# Nanobody substitutions against a SnoaL-like protein

The target is a SnoaL-like protein from Micromonospora.

Target sequence: MKSAEASVRESIERFLRGYARAVEAGDSGTIAASYAESYIEGDPSTSAVVTNDAEYRAALDARHTAMTEQFGLTGARVVVDDVLDLAPGHVLVHTRWTLDFAPSAGRAGSAQFAQTYVVRVGGDRPQILLYLSHEREDEALRKLGLVG

Starting nanobody, numbered sequentially along the chain: DVQLVESGGGLVQAGGSLRLSCAASGFTLSSSYMYWGRQAPGKGREWVSGILFSGDNPAYASSVKGRFTISRDNAKNTLYLQMNNLKPEDTALYYCAKFASLGPLIYGPGGRVYWGQGTQVTVSS

This is the structural model for those sequences.
């Protein structure tokens, strides 16, 4: 696959920086607006179709509450490693995330993980159609020291 | 198919206690992030308490901390919410919920949510 044009890469980097700020802040409106009406999520063992509706928005709020109250999330950052042309109007985006944690019980720390996105470009704003985590959630939580 | 069936709600005087149960089928409870939520009439849904699939780190909304206890019985595939010192503002439809296997926590916004019909809790003054 070929690297995307520089202007497309810059647009994707700007989009994902805003998305990461929304994740850190629990801005469910901006998070939901970053996704298509339906999208696919997956990890090494499973995939699912998600419908971006009112129940999805409620789940985002519950998610942020859990991240802050249960895990002590204090920071979220993303680095874009590659933006590749996939098909007309579509790019493949390889990223690395860093999450910072300061739980009330346990040690403060950070963890990194990779995520890959398929993003539709050329409209009003980029939209995520699919993301793939490179690790299972239970494995990632254990690496973070958040579970036994 | 994933199913969640809540029970144990009812009418109770302020200061009283109730124990809610959530019977789960179609998945193993100990491999999922589970939580209790509630919805008062005319209001949005509120996360109340969550428990990790390991069971080691329960968490609570500040409005219920010290009064509510989340627990589970893996042999019965059942999640519980013990509610003590109930207040009129605890009046709501209570429901248990499960995120899909990806959970809400690390991999982006989280997936599909499965939830039950709920059980009504009414706390009279």
């Amino acid at each position: 696959m070929k690297s995307a044009e520089a202007s497309v890469r810059e647009s994707i980097e700007r989009f994902l920086r805003g998305y990461a700020r929304a994740v850190e802040a629990g801005d469910s409106g901006t998070i939901a607006a970053s996704y298509a009406e339906s999208y696919i999520e997956g990890d090494p063992s499973t995939s699912a179709v998600v419908t971006n509706d009112a129940e999805y928005r409620a789940a985002l709020d519950a998610r942020h509450t859990a991240m802050t109250e249960q895990f002590g999330l204090t920071g979220a950052r993303v680095v874009v490693d590659d933006v590749l042309d996939l098909a007309p109007g579509h790019v493949l985006v390889h990223t690395r995330w860093t999450l910072d944690f300061a739980p009330s019980a346990g040690r403060a720390g950070s963890a990194q993980f990779a995520q890959t996105y398929v993003v539709r470009v050329g409209g009003d704003r980029p939209q995520i159609l699919l993301y793939l985590s490179h690790e299972r959630e239970d494995e990632a939580l254990r690496k973070l020291g958040l579970v036994g | 198919d994933v199913q969640l069936v809540e029970s144990g709600g009812g009418l109770v005087q302020a200061g009283g206690s109730l124990r809610l149960s959530c019977a789960a089928s179609g998945f193993t409870l100990s491999s999922s992030y589970m939580y209790w939520g509630r919805q008062a009439p005319g209001k949005g849904r509120e996360w109340v308490s969550g428990i990790l699939f390991s069971g080691d780190n329960p968490a609570y909304a500040s409005s219920v901390k010290g009064r509510f206890t989340i627990s589970r019985d893996n042999a019965k595939n059942t999640l519980y919410l013990q509610m003590n010192n109930l207040k009129p503002e605890d009046t709501a439809l209570y429901y248990c919920a499960k995120f899909a296997s990806l959970g809400p926590l690390i991999y982006g916004p989280g997936g599909r949510v499965y939830w039950g019909q709920g059980t009504q809790v009414t706390v009279s003054s």

All structures and outcomes here come from prediction, and none is measured by experiment.

## Step 1: Y107→P

Y107→P, in the binder's CDR3, leaves predicted affinity about the same. Tyrosine lies against target F113 and Y131 and hydrogen-bonds to the backbone from E135 to E137, whereas proline only grazes Y131. The contacts do not explain why this loss costs so little. The starting design remains the incumbent, the best design so far, on which each step is built and against which it is judged.

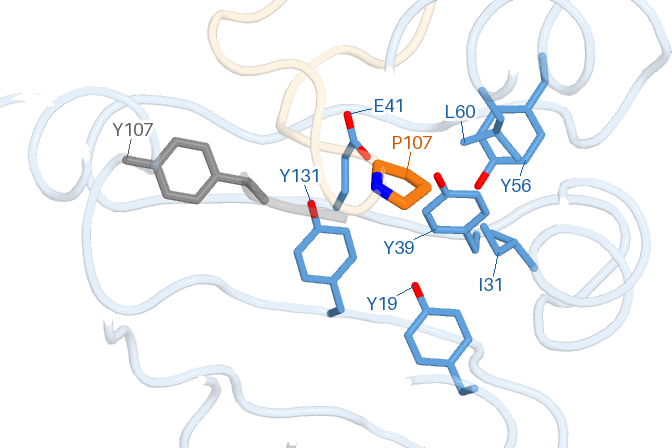
Y107→P near target Y39, E41 and Y131, with the old side chain overlaid in gray, the new one in orange and target residues in blue. The close-ups each come from a single predicted structure, whose polar contacts are dashed; some don't hold up in repeat predictions, and the text doesn't count them.

## Step 2: F99→L/Y107→F

The calculation is indifferent to the CDR3 pair F99→L/Y107→F, so the incumbent stays. The pose shifts, and binder residue 99 moves from target A62 to R63. Binder F107 touches target E137 and A140 without tyrosine's hydrogen bonds, while binder L102 gains target M67 and L141. New nonpolar packing may offset the lost polar contacts.

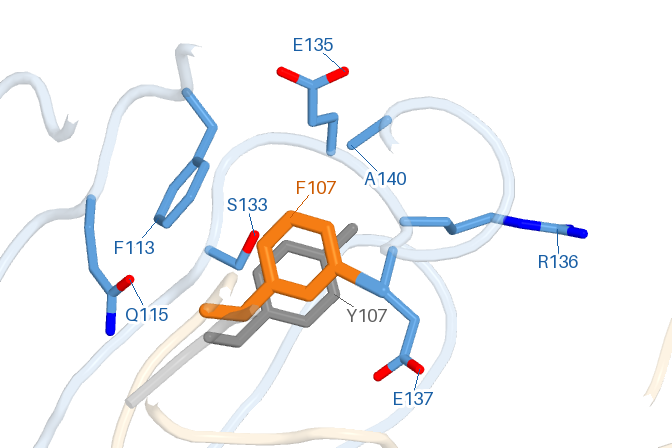
Y107→F beside target F113, E137 and A140.

## Step 3: P104→E

P104→E is expected to enhance affinity and enters the incumbent. The CDR3 proline rests on target R63 and forms a backbone hydrogen bond with it. Glutamate instead lies against target Y131, close to the like charges of E41 and D43. These contacts offer no clear reason for a gain, though removing the proline ring may let the loop settle differently.

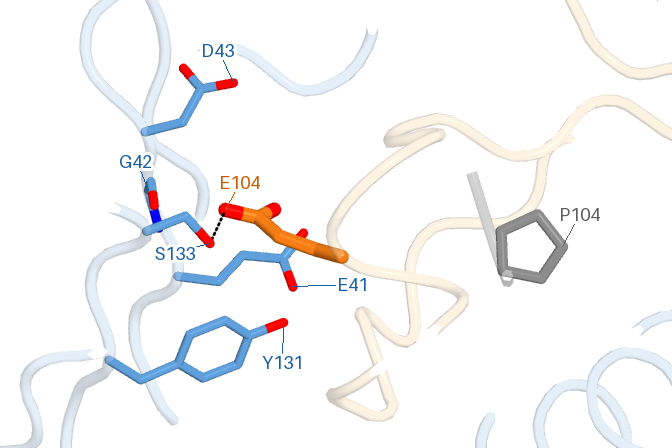
P104→E near target E41, D43 and Y131, with the old binder overlaid on the new pose.

## Step 4: G103→A

The predicted effect of G103→A is positive, and it is carried forward. Glycine at this CDR3 position only brushes target E137 and A140. Alanine packs against E137, and the backbone of binder I106 gains a hydrogen bond to target R63. The added methyl group plausibly fills a small gap while steadying the loop.

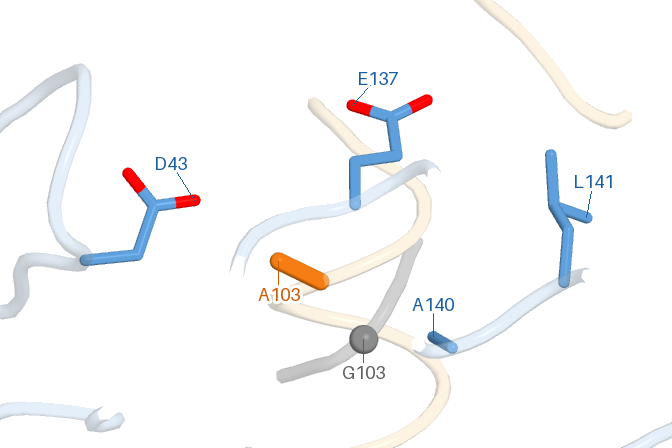
G103→A beside target E137, A140 and L141.

## Step 5: G108→N

G108→N is disfavored by the calculation and is dropped. The CDR3 glycine hydrogen-bonds through its backbone to target R63. Asparagine exchanges that bond for contact with target Y131, and the salt bridge from binder R45 to target E55 also disappears. A side chain here may force the backbone away from its partner.

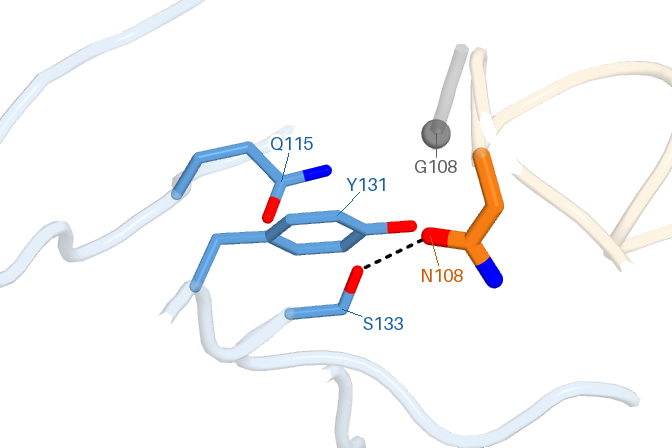
G108→N with target Q115, Y131 and S133.

## Step 6: N57→D/F99→W

The calculation favors N57→D/F99→W, and both substitutions join the incumbent. In CDR2, aspartate keeps the backbone hydrogen bond to target Q70 and adds a salt bridge to target R107. In CDR3, tryptophan covers the same helical patch as phenylalanine, target A62, R63 and A66. The new charge pair is an attractive explanation, but neither substitution is tested alone.

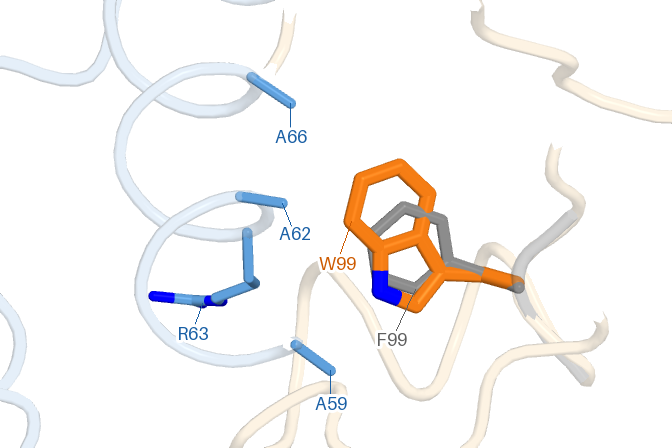
F99→W against target A62, R63 and A66.

## Step 7: Y107→D

Y107→D is expected to reduce affinity, so tyrosine stays. Its ring packs against target F113 and A140. In a shifted pose, aspartate instead hydrogen-bonds to target Y19, Y35 and Y117. Those bonds probably fail to repay the lost nonpolar packing and the cost of taking a charge out of water.

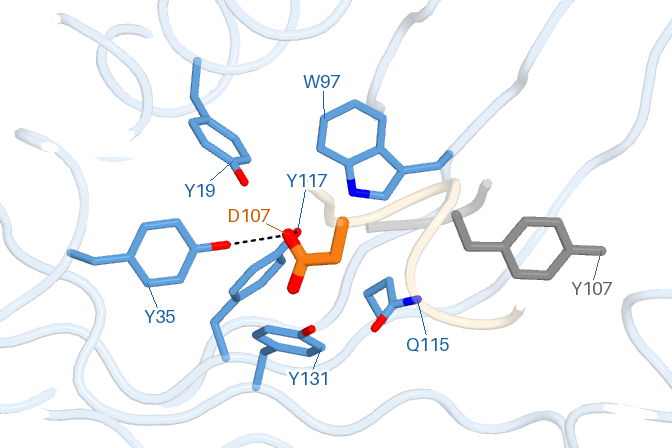
Y107→D among target Y19, Y35 and Y117, with the old binder overlaid on the new pose.

## Step 8: L52→F

L52→F has a large negative predicted effect and is set aside. The CDR2 leucine fits against target Q70 and F71. Phenylalanine reaches F71 and L146, but the pose moves, and binder I106 loses its contacts with target R63 and M67. The ring may be too bulky to fit without displacing CDR3.

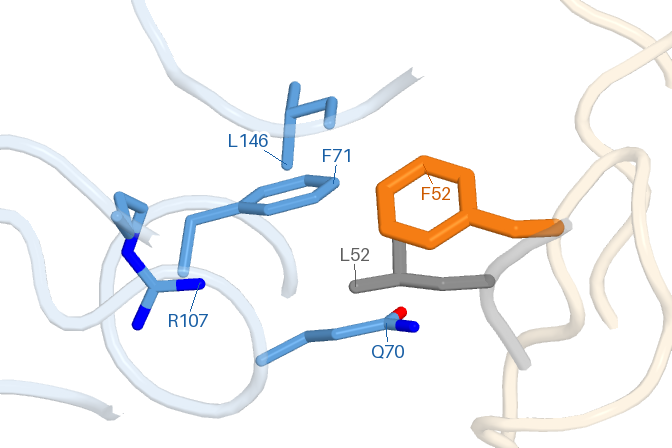
L52→F beside target Q70, F71 and L146.

## Step 9: P58→T

P58→T is favored by the calculation and is kept. Both residues make only marginal contact with target Q70, but the neighboring binder D57 gains a further hydrogen bond to Q70. The benefit therefore looks indirect, perhaps arising from a less constrained CDR2 backbone.

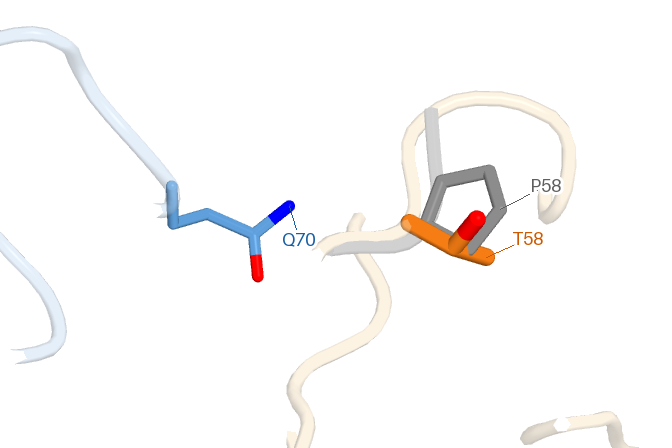
P58→T near target Q70.

## Step 10: F53→R/R112→M

F53→R/R112→M is expected to reduce affinity sharply, and the incumbent stands. In CDR2, arginine gives up phenylalanine's packing against target L146 and V147. In CDR3, methionine loses arginine's salt bridge to target E41 and its close fit with A48 and V50. The bridge from binder D57 to target R107 breaks too. Either substitution could account for much of the damage.

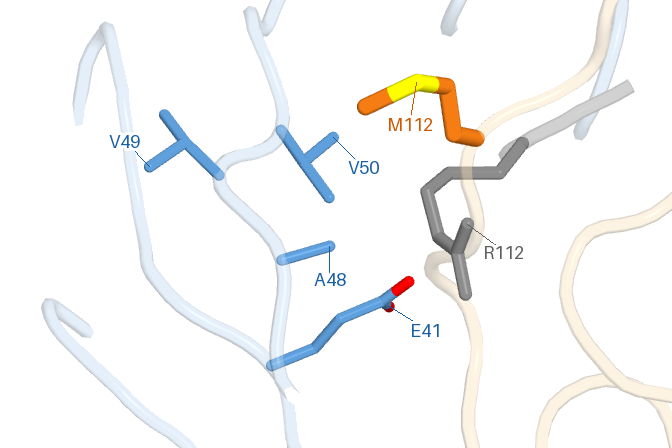
R112→M with target E41, A48 and V50.

## Step 11: L102→Q/Y107→R

For L102→Q/Y107→R the predicted effect is negative, and neither is retained. Glutamine loses leucine's contact with target F71 but gains a backbone hydrogen bond to E137. Arginine pairs with target D43, leaving the F113, A140 and L144 surface that tyrosine covers. Together these CDR3 changes trade nonpolar packing for polar contacts, apparently at a loss.

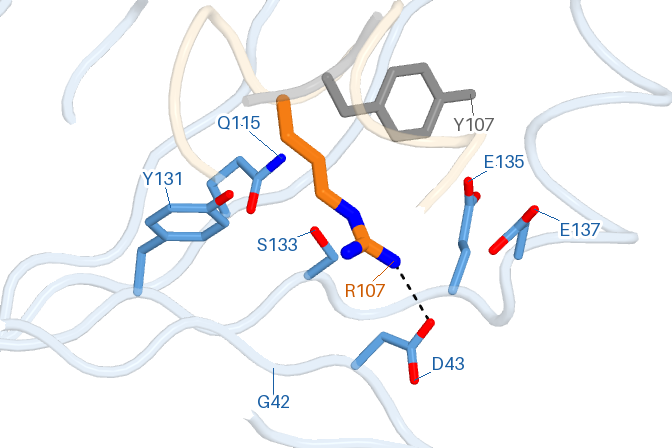
Y107→R near target D43, S133 and E135.

## Step 12: G108→L

The calculation strongly disfavors G108→L, so glycine remains. Leucine reaches target W97 but forfeits the backbone hydrogen bond to target R63. A polar and a nonpolar replacement have now each lost this bond, suggesting that the loop needs glycine's small size or backbone freedom.

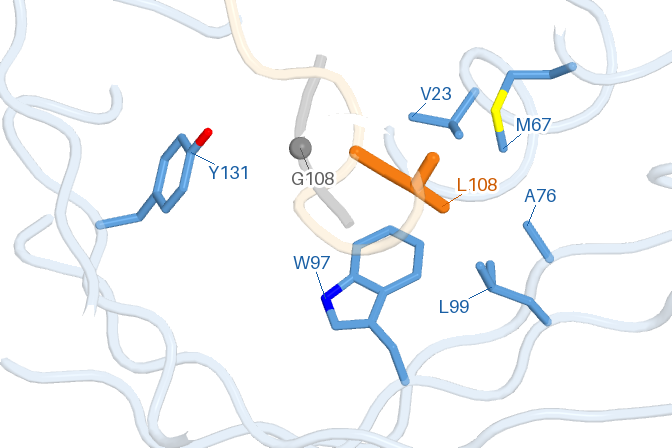
G108→L among target M67, W97 and Y131.

## Step 13: L52→I

L52→I is expected to reduce affinity and is not adopted. Isoleucine meets target Q70 and F71 just as leucine does, so the contacts leave the result unexplained. Branching closer to the backbone may make for a poorer fit.

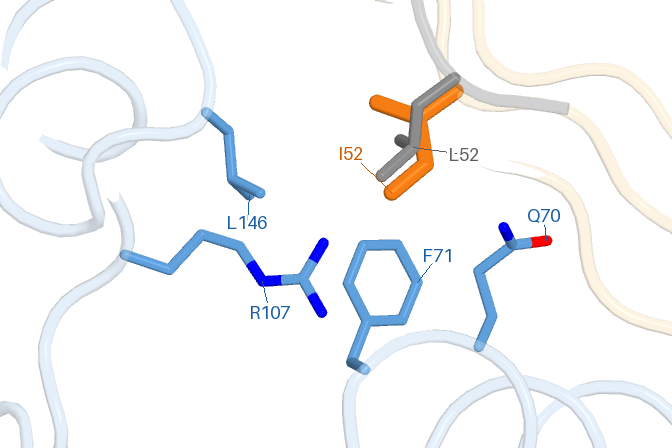
L52→I against target Q70 and F71.

## Step 14: F53→P/W99→P/Y107→F

The combination F53→P/W99→P/Y107→F has a positive predicted effect and becomes the incumbent. Neither proline holds a lasting contact, whereas the rings they replace touch target L146 and V147 from CDR2 and A62, R63 and A66 from CDR3. Binder F107 loses tyrosine's hydrogen bond to target E135, keeps target F113, A140 and L144, and adds target L99.

Elsewhere, binder L52 gains target L146, binder A103 gains target L141, and framework R45 forms a backbone hydrogen bond with target A62. The prolines may shape the loops while phenylalanine suits its nonpolar surroundings, but their contributions cannot be separated.

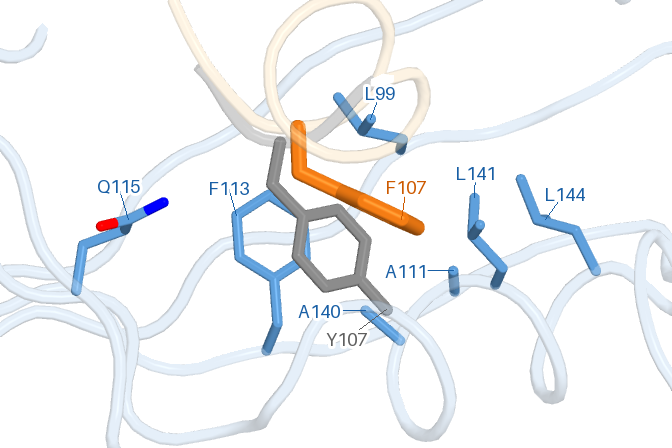
Y107→F among target L99, F113, A140 and L144.

## Step 15: I51→L

I51→L is essentially neutral in the calculation, and the incumbent keeps isoleucine. Either CDR2 side chain only skims target Q70. Binder D57 regains a hydrogen bond to Q70 while binder L52 loses target L146, changes that may cancel.

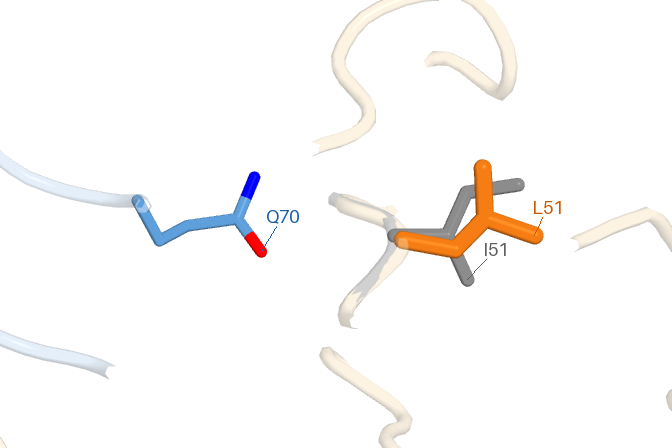
I51→L near target Q70.

## Step 16: L52→N

L52→N is expected to reduce affinity greatly and is discarded. Leucine packs against target F71 and L146, whereas asparagine loses both and hardly reaches Q70. Taken with the phenylalanine and isoleucine variants, this suggests that the site requires both leucine's shape and its nonpolar character.

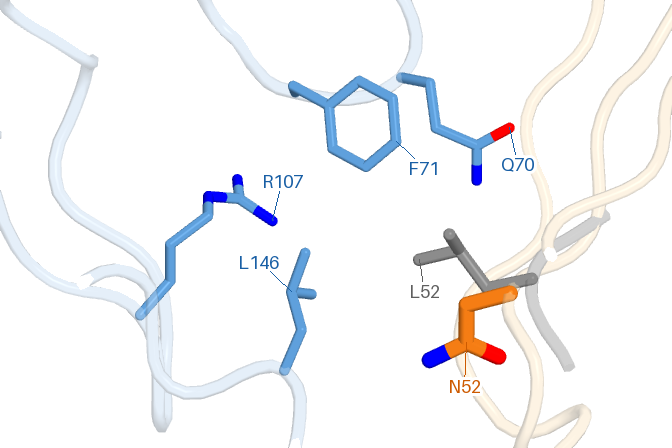
L52→N with target Q70, F71 and L146.

## Step 17: G111→T

The predicted effect of G111→T is negative, leaving the incumbent unchanged. Threonine packs against target Y56, A59 and L60, which the CDR3 glycine scarcely meets. However, backbone hydrogen bonds from binder R45 to target A62 and from binder P109 to target R63 disappear. The local gain seems to come at the expense of the wider fit.

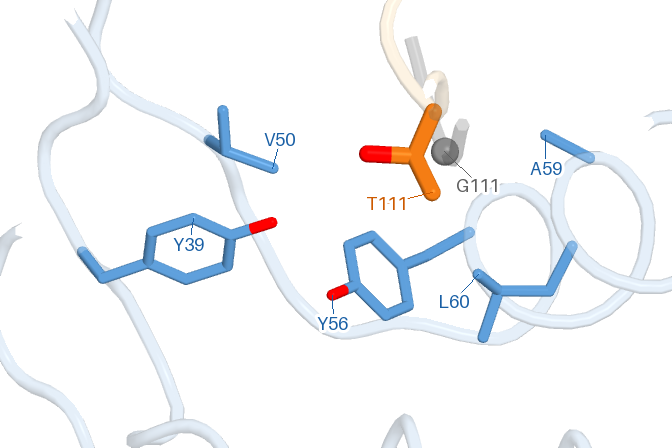
G111→T beside target Y56, A59 and L60.

## Step 18: G110→I

G110→I is heavily disfavored by the calculation and is not kept. Like the CDR3 glycine, isoleucine makes only glancing contacts around target L60 and R63. Meanwhile, hydrogen bonds are lost from binder R45, S101 and F107 to target A62, E137 and Q115, respectively. A branched residue probably distorts this stretch of the loop.

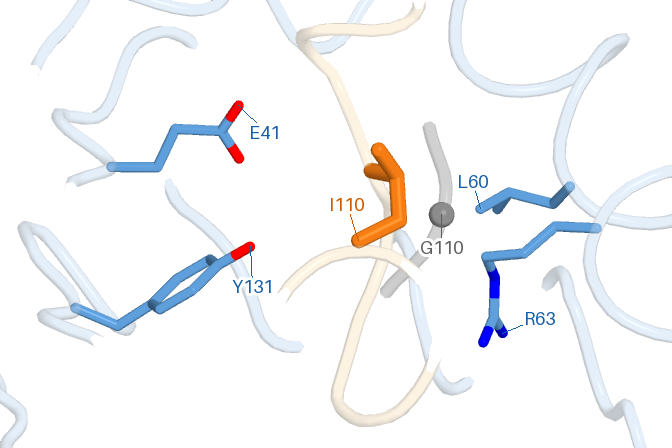
G110→I near target E41, L60, R63 and Y131.

## The final design

The best design overall is the incumbent from step 14, which the calculation favors over the start by a wide margin. Relative to the start, it carries F53→P/N57→D/P58→T/F99→P/G103→A/P104→E/Y107→F, and its interface is predicted with confidence.

Final sequence: DVQLVESGGGLVQAGGSLRLSCAASGFTLSSSYMYWGRQAPGKGREWVSGILPSGDDTAYASSVKGRFTISRDNAKNTLYLQMNNLKPEDTALYYCAKPASLAELIFGPGGRVYWGQGTQVTVSS

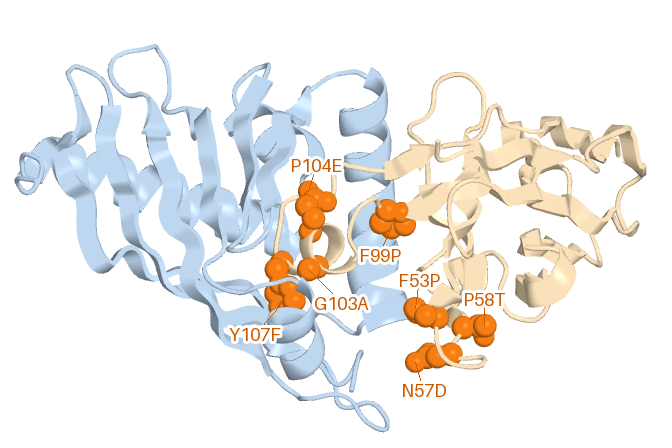
The final complex, with the target in pale blue, the binder in pale orange and side chains that differ from the start as orange spheres.

## What this target wants from a binder

The predictions favor a CDR3 with a nonpolar face. Binder L102, A103, I106 and F107 together cover target M67, F71, L99, F113, A140, L141 and L144. Alanine is preferred to glycine at binder position 103. An aromatic ring suits position 107, although proline is tolerated in the starting design, and both variants carrying a charge there lose ground.

The CDR3 backbone matters too: binder L105, I106, G108 and P109 all use it to hydrogen-bond with target R63. The calculation prefers glycine at binder positions 108, 110 and 111 to every replacement tried, even those that add packing. It also favors glutamate over proline at 104 despite nearby negative charge, while 53 and 99 can do without aromatic rings in the final combination.

Around the target helix bearing A62, Q70 and F71, the favored design places binder Y33, Y35, W47 and, specifically, leucine at 52. Its salt bridges join binder D57, K65 and R112 to target R107, E69 and E41, respectively, though none is tested in isolation. The predictions favor preserving these pairs while avoiding bulkier, differently branched or polar residues at binder position 52, charge at 107, and side chains in place of the remaining CDR3 glycines.